Engineer: The target is a TIGR00251 family protein from Batrachochytrium dendrobatidis: MSKRTASKKCLPRQSNVLVKPSSNPDSPLWISKFADGSIRLNTLVKPGTKVSQVIDIQGDAVGIQIAAVAREGEANAELIQTVADVLKLRKYQVAIVAGHKSRTKVLKIDTLLSIEQIQEMILSSMPQ

The starting binder is: DHDWVVEKYRRVLERDPSMAVFNRIEREVTEFARRRYGGDEERAEQVANEILFRVYRIYRRLNQ

Predicted structure:
């Protein structure tokens, strides 16, 4: 796949490109797949006091509370750890691929779990 | 940009895609990031995680 004409001011071709998420009306907006088969998870980071956890789902994003952290880099690491813990994955299976400096972040997750399994794990992790 | 590190370990895994080799790579990438960014431990952790995410995907593809 090296025949690109190098035209060139184009965005880098990355495995982070979503494959037509809007063409599947049964897929929730907060979870989908990237072109390479990895899982895309939309998140909205919310401040917390003592506990990092999934707290709600808001149409197009999973709301994730992050325990009080002083800096943006600490919040990103805590987000990755929180999602990895919920899904029973290692941290290197979870990456932030967009929104590093925003409360709205896109995660890429490399896992053998199906979308349905991930949905169930996320929904089951929410406090009652 | 750490493409060269990922490419190095892709070649290592292509020769031996075992879990033992991946575990060694995890340690080596952690050490690499600590040496390069050791004054900023949070940056070192982030860089190691980003590299290992990419290398782990290669490991999985080679073991499918």
């Amino acid at each position: 796949m090296s025949k690109r004409t190098a035209s060139k001011k184009c965005l880098p071709r990355q495995s982070n490109v979503l494959v037509k998420p809007s063409s599947n009306p049964d897929s929730p907006l907060w979870i989908s797949k990237f072109a390479d088969g990895s899982i895309r998870l939309n998140t909205l980071v919310k401040p917390g006091t003592k506990v990092s956890q999934v707290i709600d789902i808001q149409g197009d994003a999973v709301g994730i509370q992050i325990a009080a952290v002083a800096r943006e880099g600490e919040a990103n690491a805590e987000l990755i750890q929180t999602v990895a813990d919920v899904l029973k994955l290692r941290k290197y299976q979870v990456a932030i691929v967009a929104g590093h400096k925003s409360r709205t972040k896109v995660l890429k997750i490399d896992t053998l779990l199906s979308i349905e399994q991930i949905q169930e794990m996320i929904l089951s992790s929410m406090p009652q | 940009d750490h493409d060269w590190v990922v490419e190095k370990y892709r070649r290592v895994l292509e020769r031996d895609p075992s879990m033992a080799v991946f575990n060694r790579i995890e340690r080596e990438v952690t050490e690499f990031a600590r040496r390069r960014y050791g004054g900023d431990e949070e940056r070192a952790e982030q860089v190691a995680n980003e590299i290992l995410f990419r290398v782990y995907r290669i490991y999985r593809r080679l073991n499918q």

Analyst: Every structure here, and every gain, loss or tie, is computed rather than measured.

Engineer: The first step is F53Y. The binder's F53, in helix 3, lies against target Y92, Q93, V94, A95, K108 and D110. Does the change affect binding at all?

Analyst: Yes, it is predicted to weaken it greatly, leaving no reliable placement. The added hydroxyl may not fit such close surroundings.

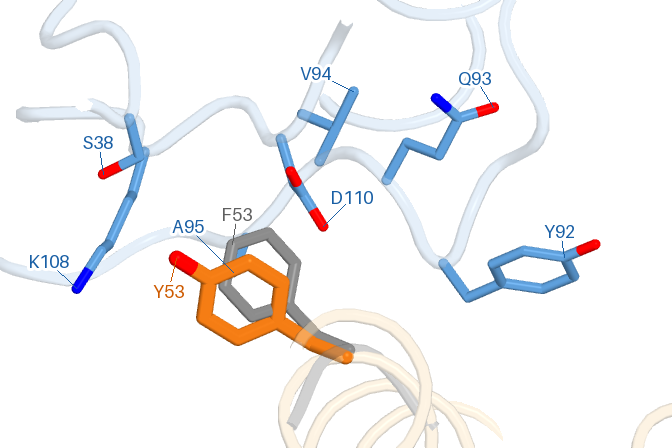
F53Y overlaid on the earlier pose near target Y92, Q93 and K108, with the old side chain gray, the new one orange and target residues blue. Each close-up shows one of several predicted models, with close polar atoms joined by dashes; the text goes by what most predictions agree on, which may be fewer bonds.

Engineer: Binder R60, in helix 3, forms a salt bridge with target D110 and touches L112. How would you categorise R60L?

Analyst: Strongly affinity-reducing in the predictions, with no dependable pose. Leucine could suit L112, but it cannot pair with D110, which probably matters more.

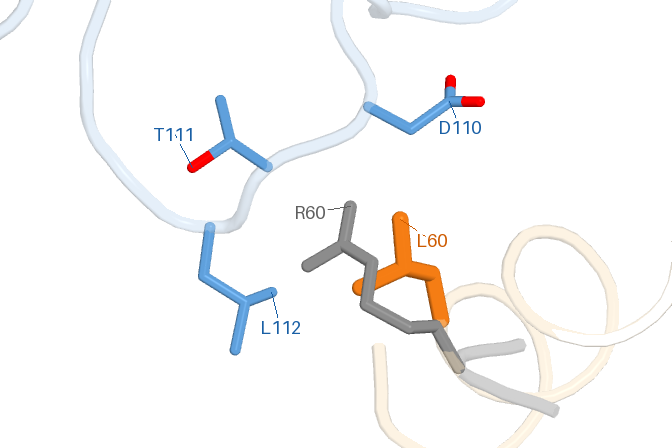
R60L beside target D110, T111 and L112.

Engineer: Binder R35, in helix 2, has no lasting contact with the target. Say what R35E does to the interaction.

Analyst: It tightens the modelled interaction and is carried forward. E35 makes no lasting contact either. Binder E26 gains a hydrogen bond to target Y92, binder R60 trades target L112 for Q93, and binder N49 loses a bond to target V94's backbone. The benefit seems indirect, and the contacts don't explain it.

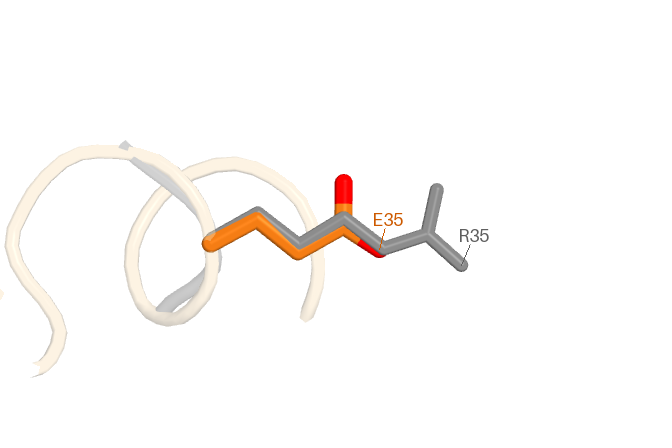
R35E, with the old binder overlaid on the new pose and no target residue near enough to draw.

Engineer: Binder Y56, in helix 3, rests against target R90, Y92 and Q93. How does Y56F look for binding?

Analyst: Very poor: predicted binding deteriorates sharply and the pose becomes uncertain. Only the hydroxyl is removed, so this polar neighbourhood may need a hydrogen-bonding group, though Y56 shows no such bond here.

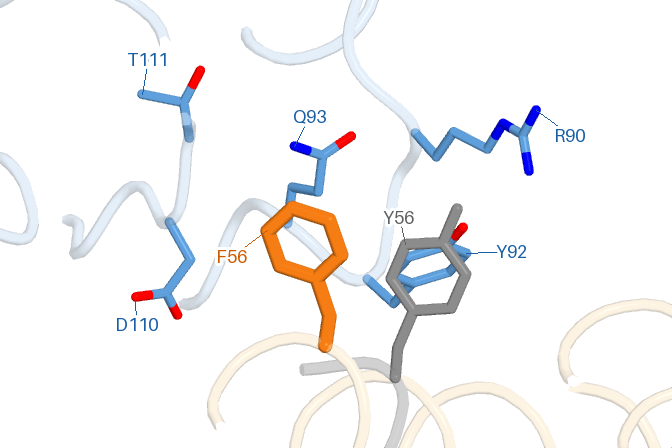
Y56F among target R90, Y92, Q93 and D110.

Engineer: Binder E45, in helix 3, just grazes target E74 and A77. With E45H, how would the binder fare against the best design so far?

Analyst: It is predicted to do worse. H45 only brushes target G73. These faint contacts explain little, but E45 paired with target K91 in the starting design, so its charge may count.

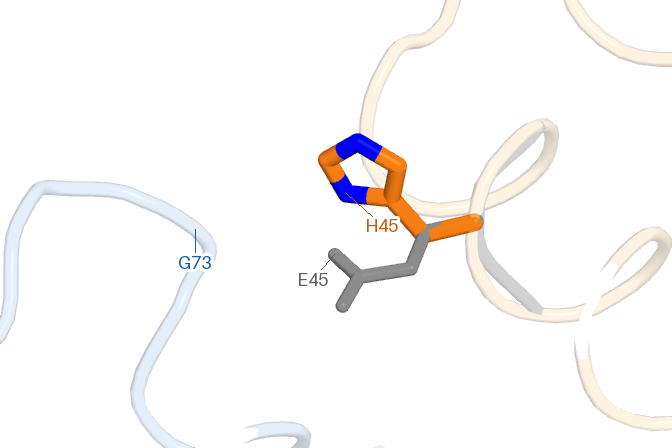
E45H near target G73, with the old binder overlaid on the new pose.

Engineer: Binder F22, in helix 2, leans on target Y92. Does F22S alter binding?

Analyst: Yes, computed binding is much weaker. Serine has no stable target contact, and binder Y56 loses target R90 and Q93. A small polar side chain probably leaves Y92's ring poorly covered.

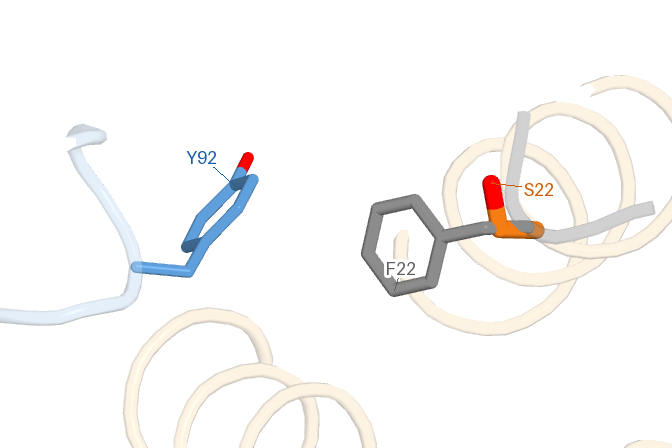
F22S beside target Y92.

Engineer: Back to binder Y56, against target R90, Y92 and Q93. Which category does Y56H fall into?

Analyst: Affinity-reducing, by prediction, though less severely than Y56F. Histidine keeps Y92 and Q93, loses R90 and hydrogen-bonds to target D110 as the binder shifts. A polar ring seems a partial substitute, with tyrosine offering both reach and polarity.

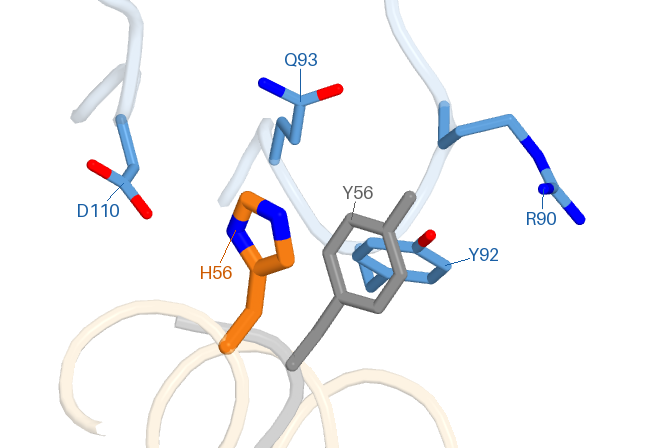
Y56H among target R90, Y92, Q93 and D110.

Engineer: Binder E42, in helix 3, has a salt bridge to target K101. What does E42R do to the interaction?

Analyst: It is expected to loosen it severely, and no convincing complex emerges. Arginine would replace attraction to K101 with repulsion.

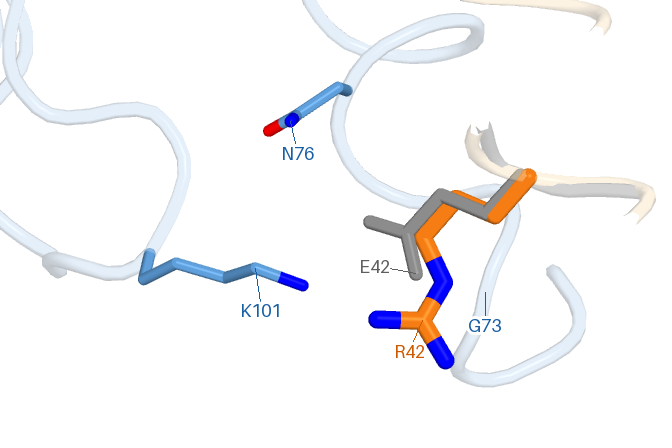
E42R overlaid on the earlier pose near target G73, N76 and K101.

Engineer: Binder R60 now touches target Q93 and still pairs with D110. What is the outlook for R60E?

Analyst: Very poor, with far weaker predicted binding and no trustworthy pose. Glutamate would face another acid. Together with R60L, this suggests a need for positive charge.

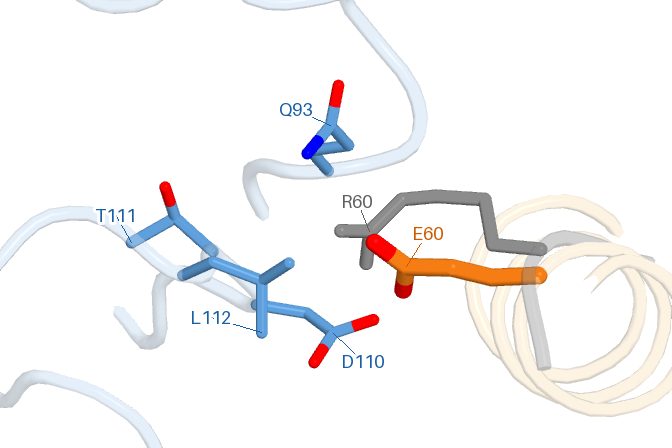
R60E overlaid on the earlier pose near target Q93, D110 and L112.

Engineer: Suppose binder F22, on target Y92, takes the change F22L. How would that compare with the best design so far?

Analyst: Worse in the model, though milder than serine. Leucine scarcely reaches Y92, the binder shifts, and its F53 loses target Q93 and V94. Being hydrophobic is apparently not enough without reach.

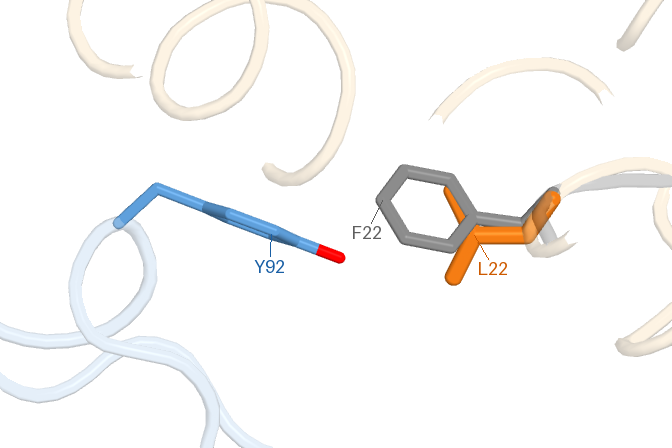
F22L beside target Y92, with the old binder overlaid on the new pose.

Engineer: Binder R57, in helix 3, forms salt bridges with target D36 and D110 and sits near K108. Does R57S make any difference?

Analyst: Yes, it strengthens predicted binding, and it is kept along with R35E. Serine only skims D110. The binder shifts, and its E26 swaps the hydrogen bond to target Y92 for a salt bridge with R90. Relieving repulsion from K108 may outweigh the lost pairings.

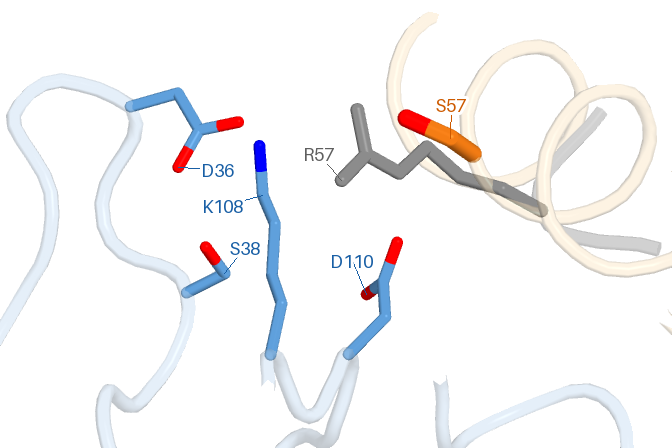
R57S near target D36, K108 and D110.

Engineer: Binder F53 now lies against target Q93, V94, A95, K108 and D110. How would you class F53A?

Analyst: Affinity-enhancing, as computed, so it joins the best design so far. The pose moves, and alanine meets target Y92 instead. Binder N49 also settles against Y92, while binder E26 and Y56 gain hydrogen bonds to target Y92 and Q93, respectively. Removing bulk may let the helix seat better, which fits the loss with the larger tyrosine.

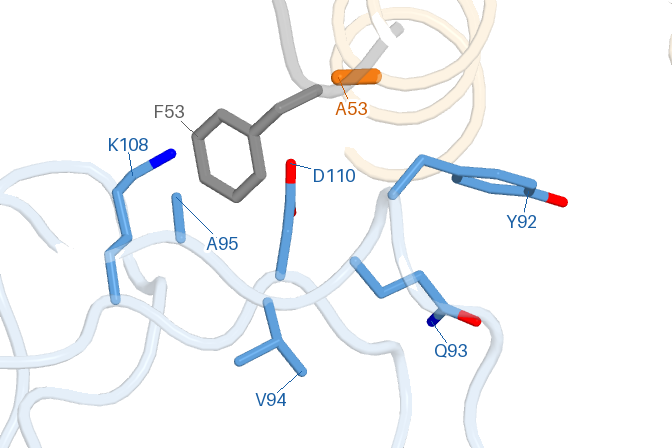
F53A near target Y92, Q93, V94 and K108.

Engineer: Binder E26, in helix 2, pairs with target R90 and both touches and hydrogen-bonds to Y92. Say what E26W does to the interaction.

Analyst: The modelled interaction loosens drastically, with no credible placement. Tryptophan gives up the charge pairing and may be too bulky beside Y92.

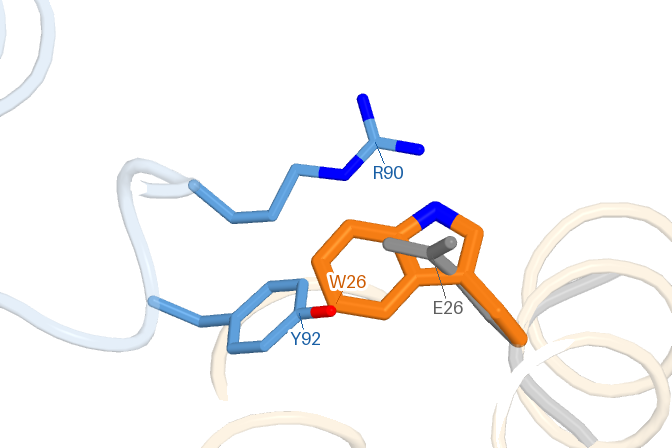
E26W overlaid on the earlier pose near target R90 and Y92.

Engineer: Binder E45 now has a salt bridge to target K91. How does E45K look?

Analyst: Very poor; predicted binding falls a long way. Lysine finds no lasting partner, and binder N49 loses target Y92. Repulsion from K91 would explain why this costs more than the earlier, largely neutral histidine.

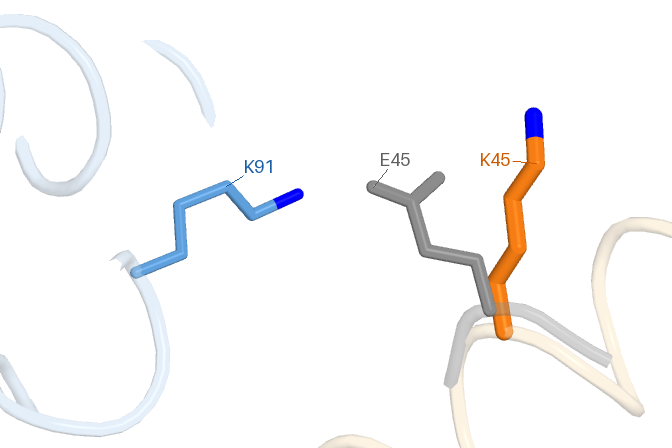
E45K near target K91.

Engineer: Binder F22 still rests on target Y92. How would a binder carrying F22M fare?

Analyst: Likely on par with the best design so far, by prediction, so F22 stays. Methionine contacts Y92 only lightly, and binder Y56 loses a hydrogen bond to target L112's backbone. Its long, flexible chain may fill the space better than leucine or serine, though those were tried in an earlier design.

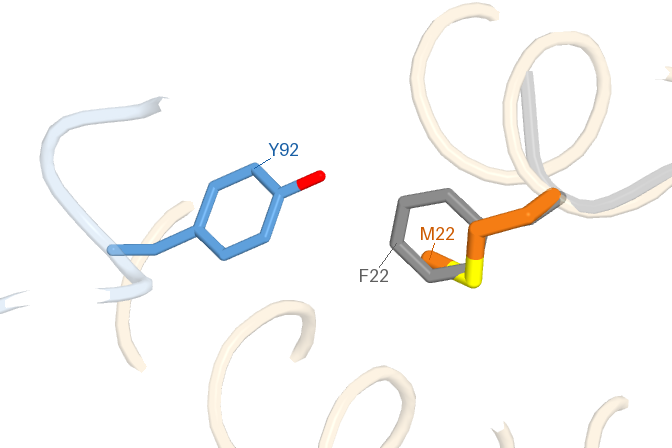
F22M beside target Y92, with the old binder overlaid on the new pose.

Engineer: Binder N49, in helix 3, sits against target Y92. Does N49T do anything to binding?

Analyst: Not really; it is predicted to be neutral, and N49 stays. Threonine keeps the Y92 contact, so the amide seems dispensable in this pose.

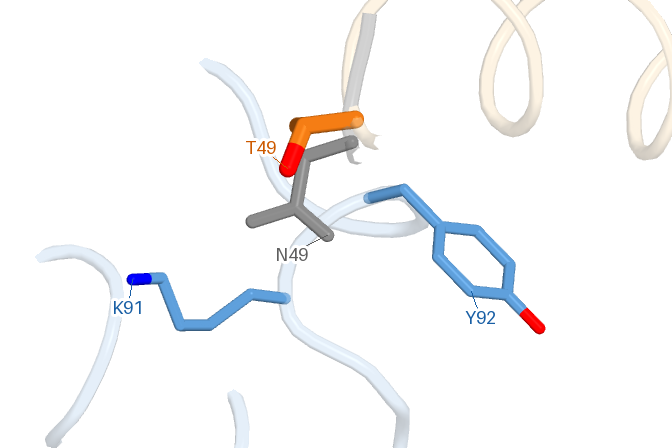
N49T beside target K91 and Y92.

Engineer: Which design is best overall?

Analyst: The one with R35E/F53A/R57S, predicted to bind far better than the start, with a confidently modelled interface: DHDWVVEKYRRVLERDPSMAVFNRIEREVTEFARERYGGDEERAEQVANEILARVYSIYRRLNQ

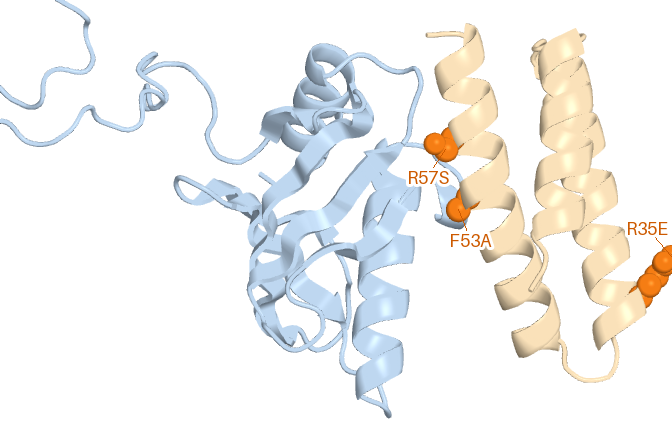
The final complex, with the target pale blue, the binder pale orange and side chains differing from the start as orange spheres.

Engineer: What does this target want from a binder?

Analyst: The predictions favor surrounding target Y92 with binder F22, E26, N49, L52, A53 and Y56. Position 22 suits phenylalanine or methionine, 49 accepts asparagine or threonine, and 53 does best small. Position 56 favors tyrosine, which ends up hydrogen-bonded to target Q93 and the backbone of L112.

Around that centre, they favor matched charges: binder E26 with target R90, binder E45 with target K91, and binder R60 with target D36 and D110. Binder Y59 and N63 also cover target L112, but neither was varied. Serine is preferred to arginine at 57, and glutamate to arginine at 35, the latter for unclear reasons.

They disfavor reversing the charge at binder 42, 45 or 60, replacing E26 or R60 with a hydrophobic residue, putting serine or leucine at 22, adding bulk at 53, and removing the hydroxyl at 56.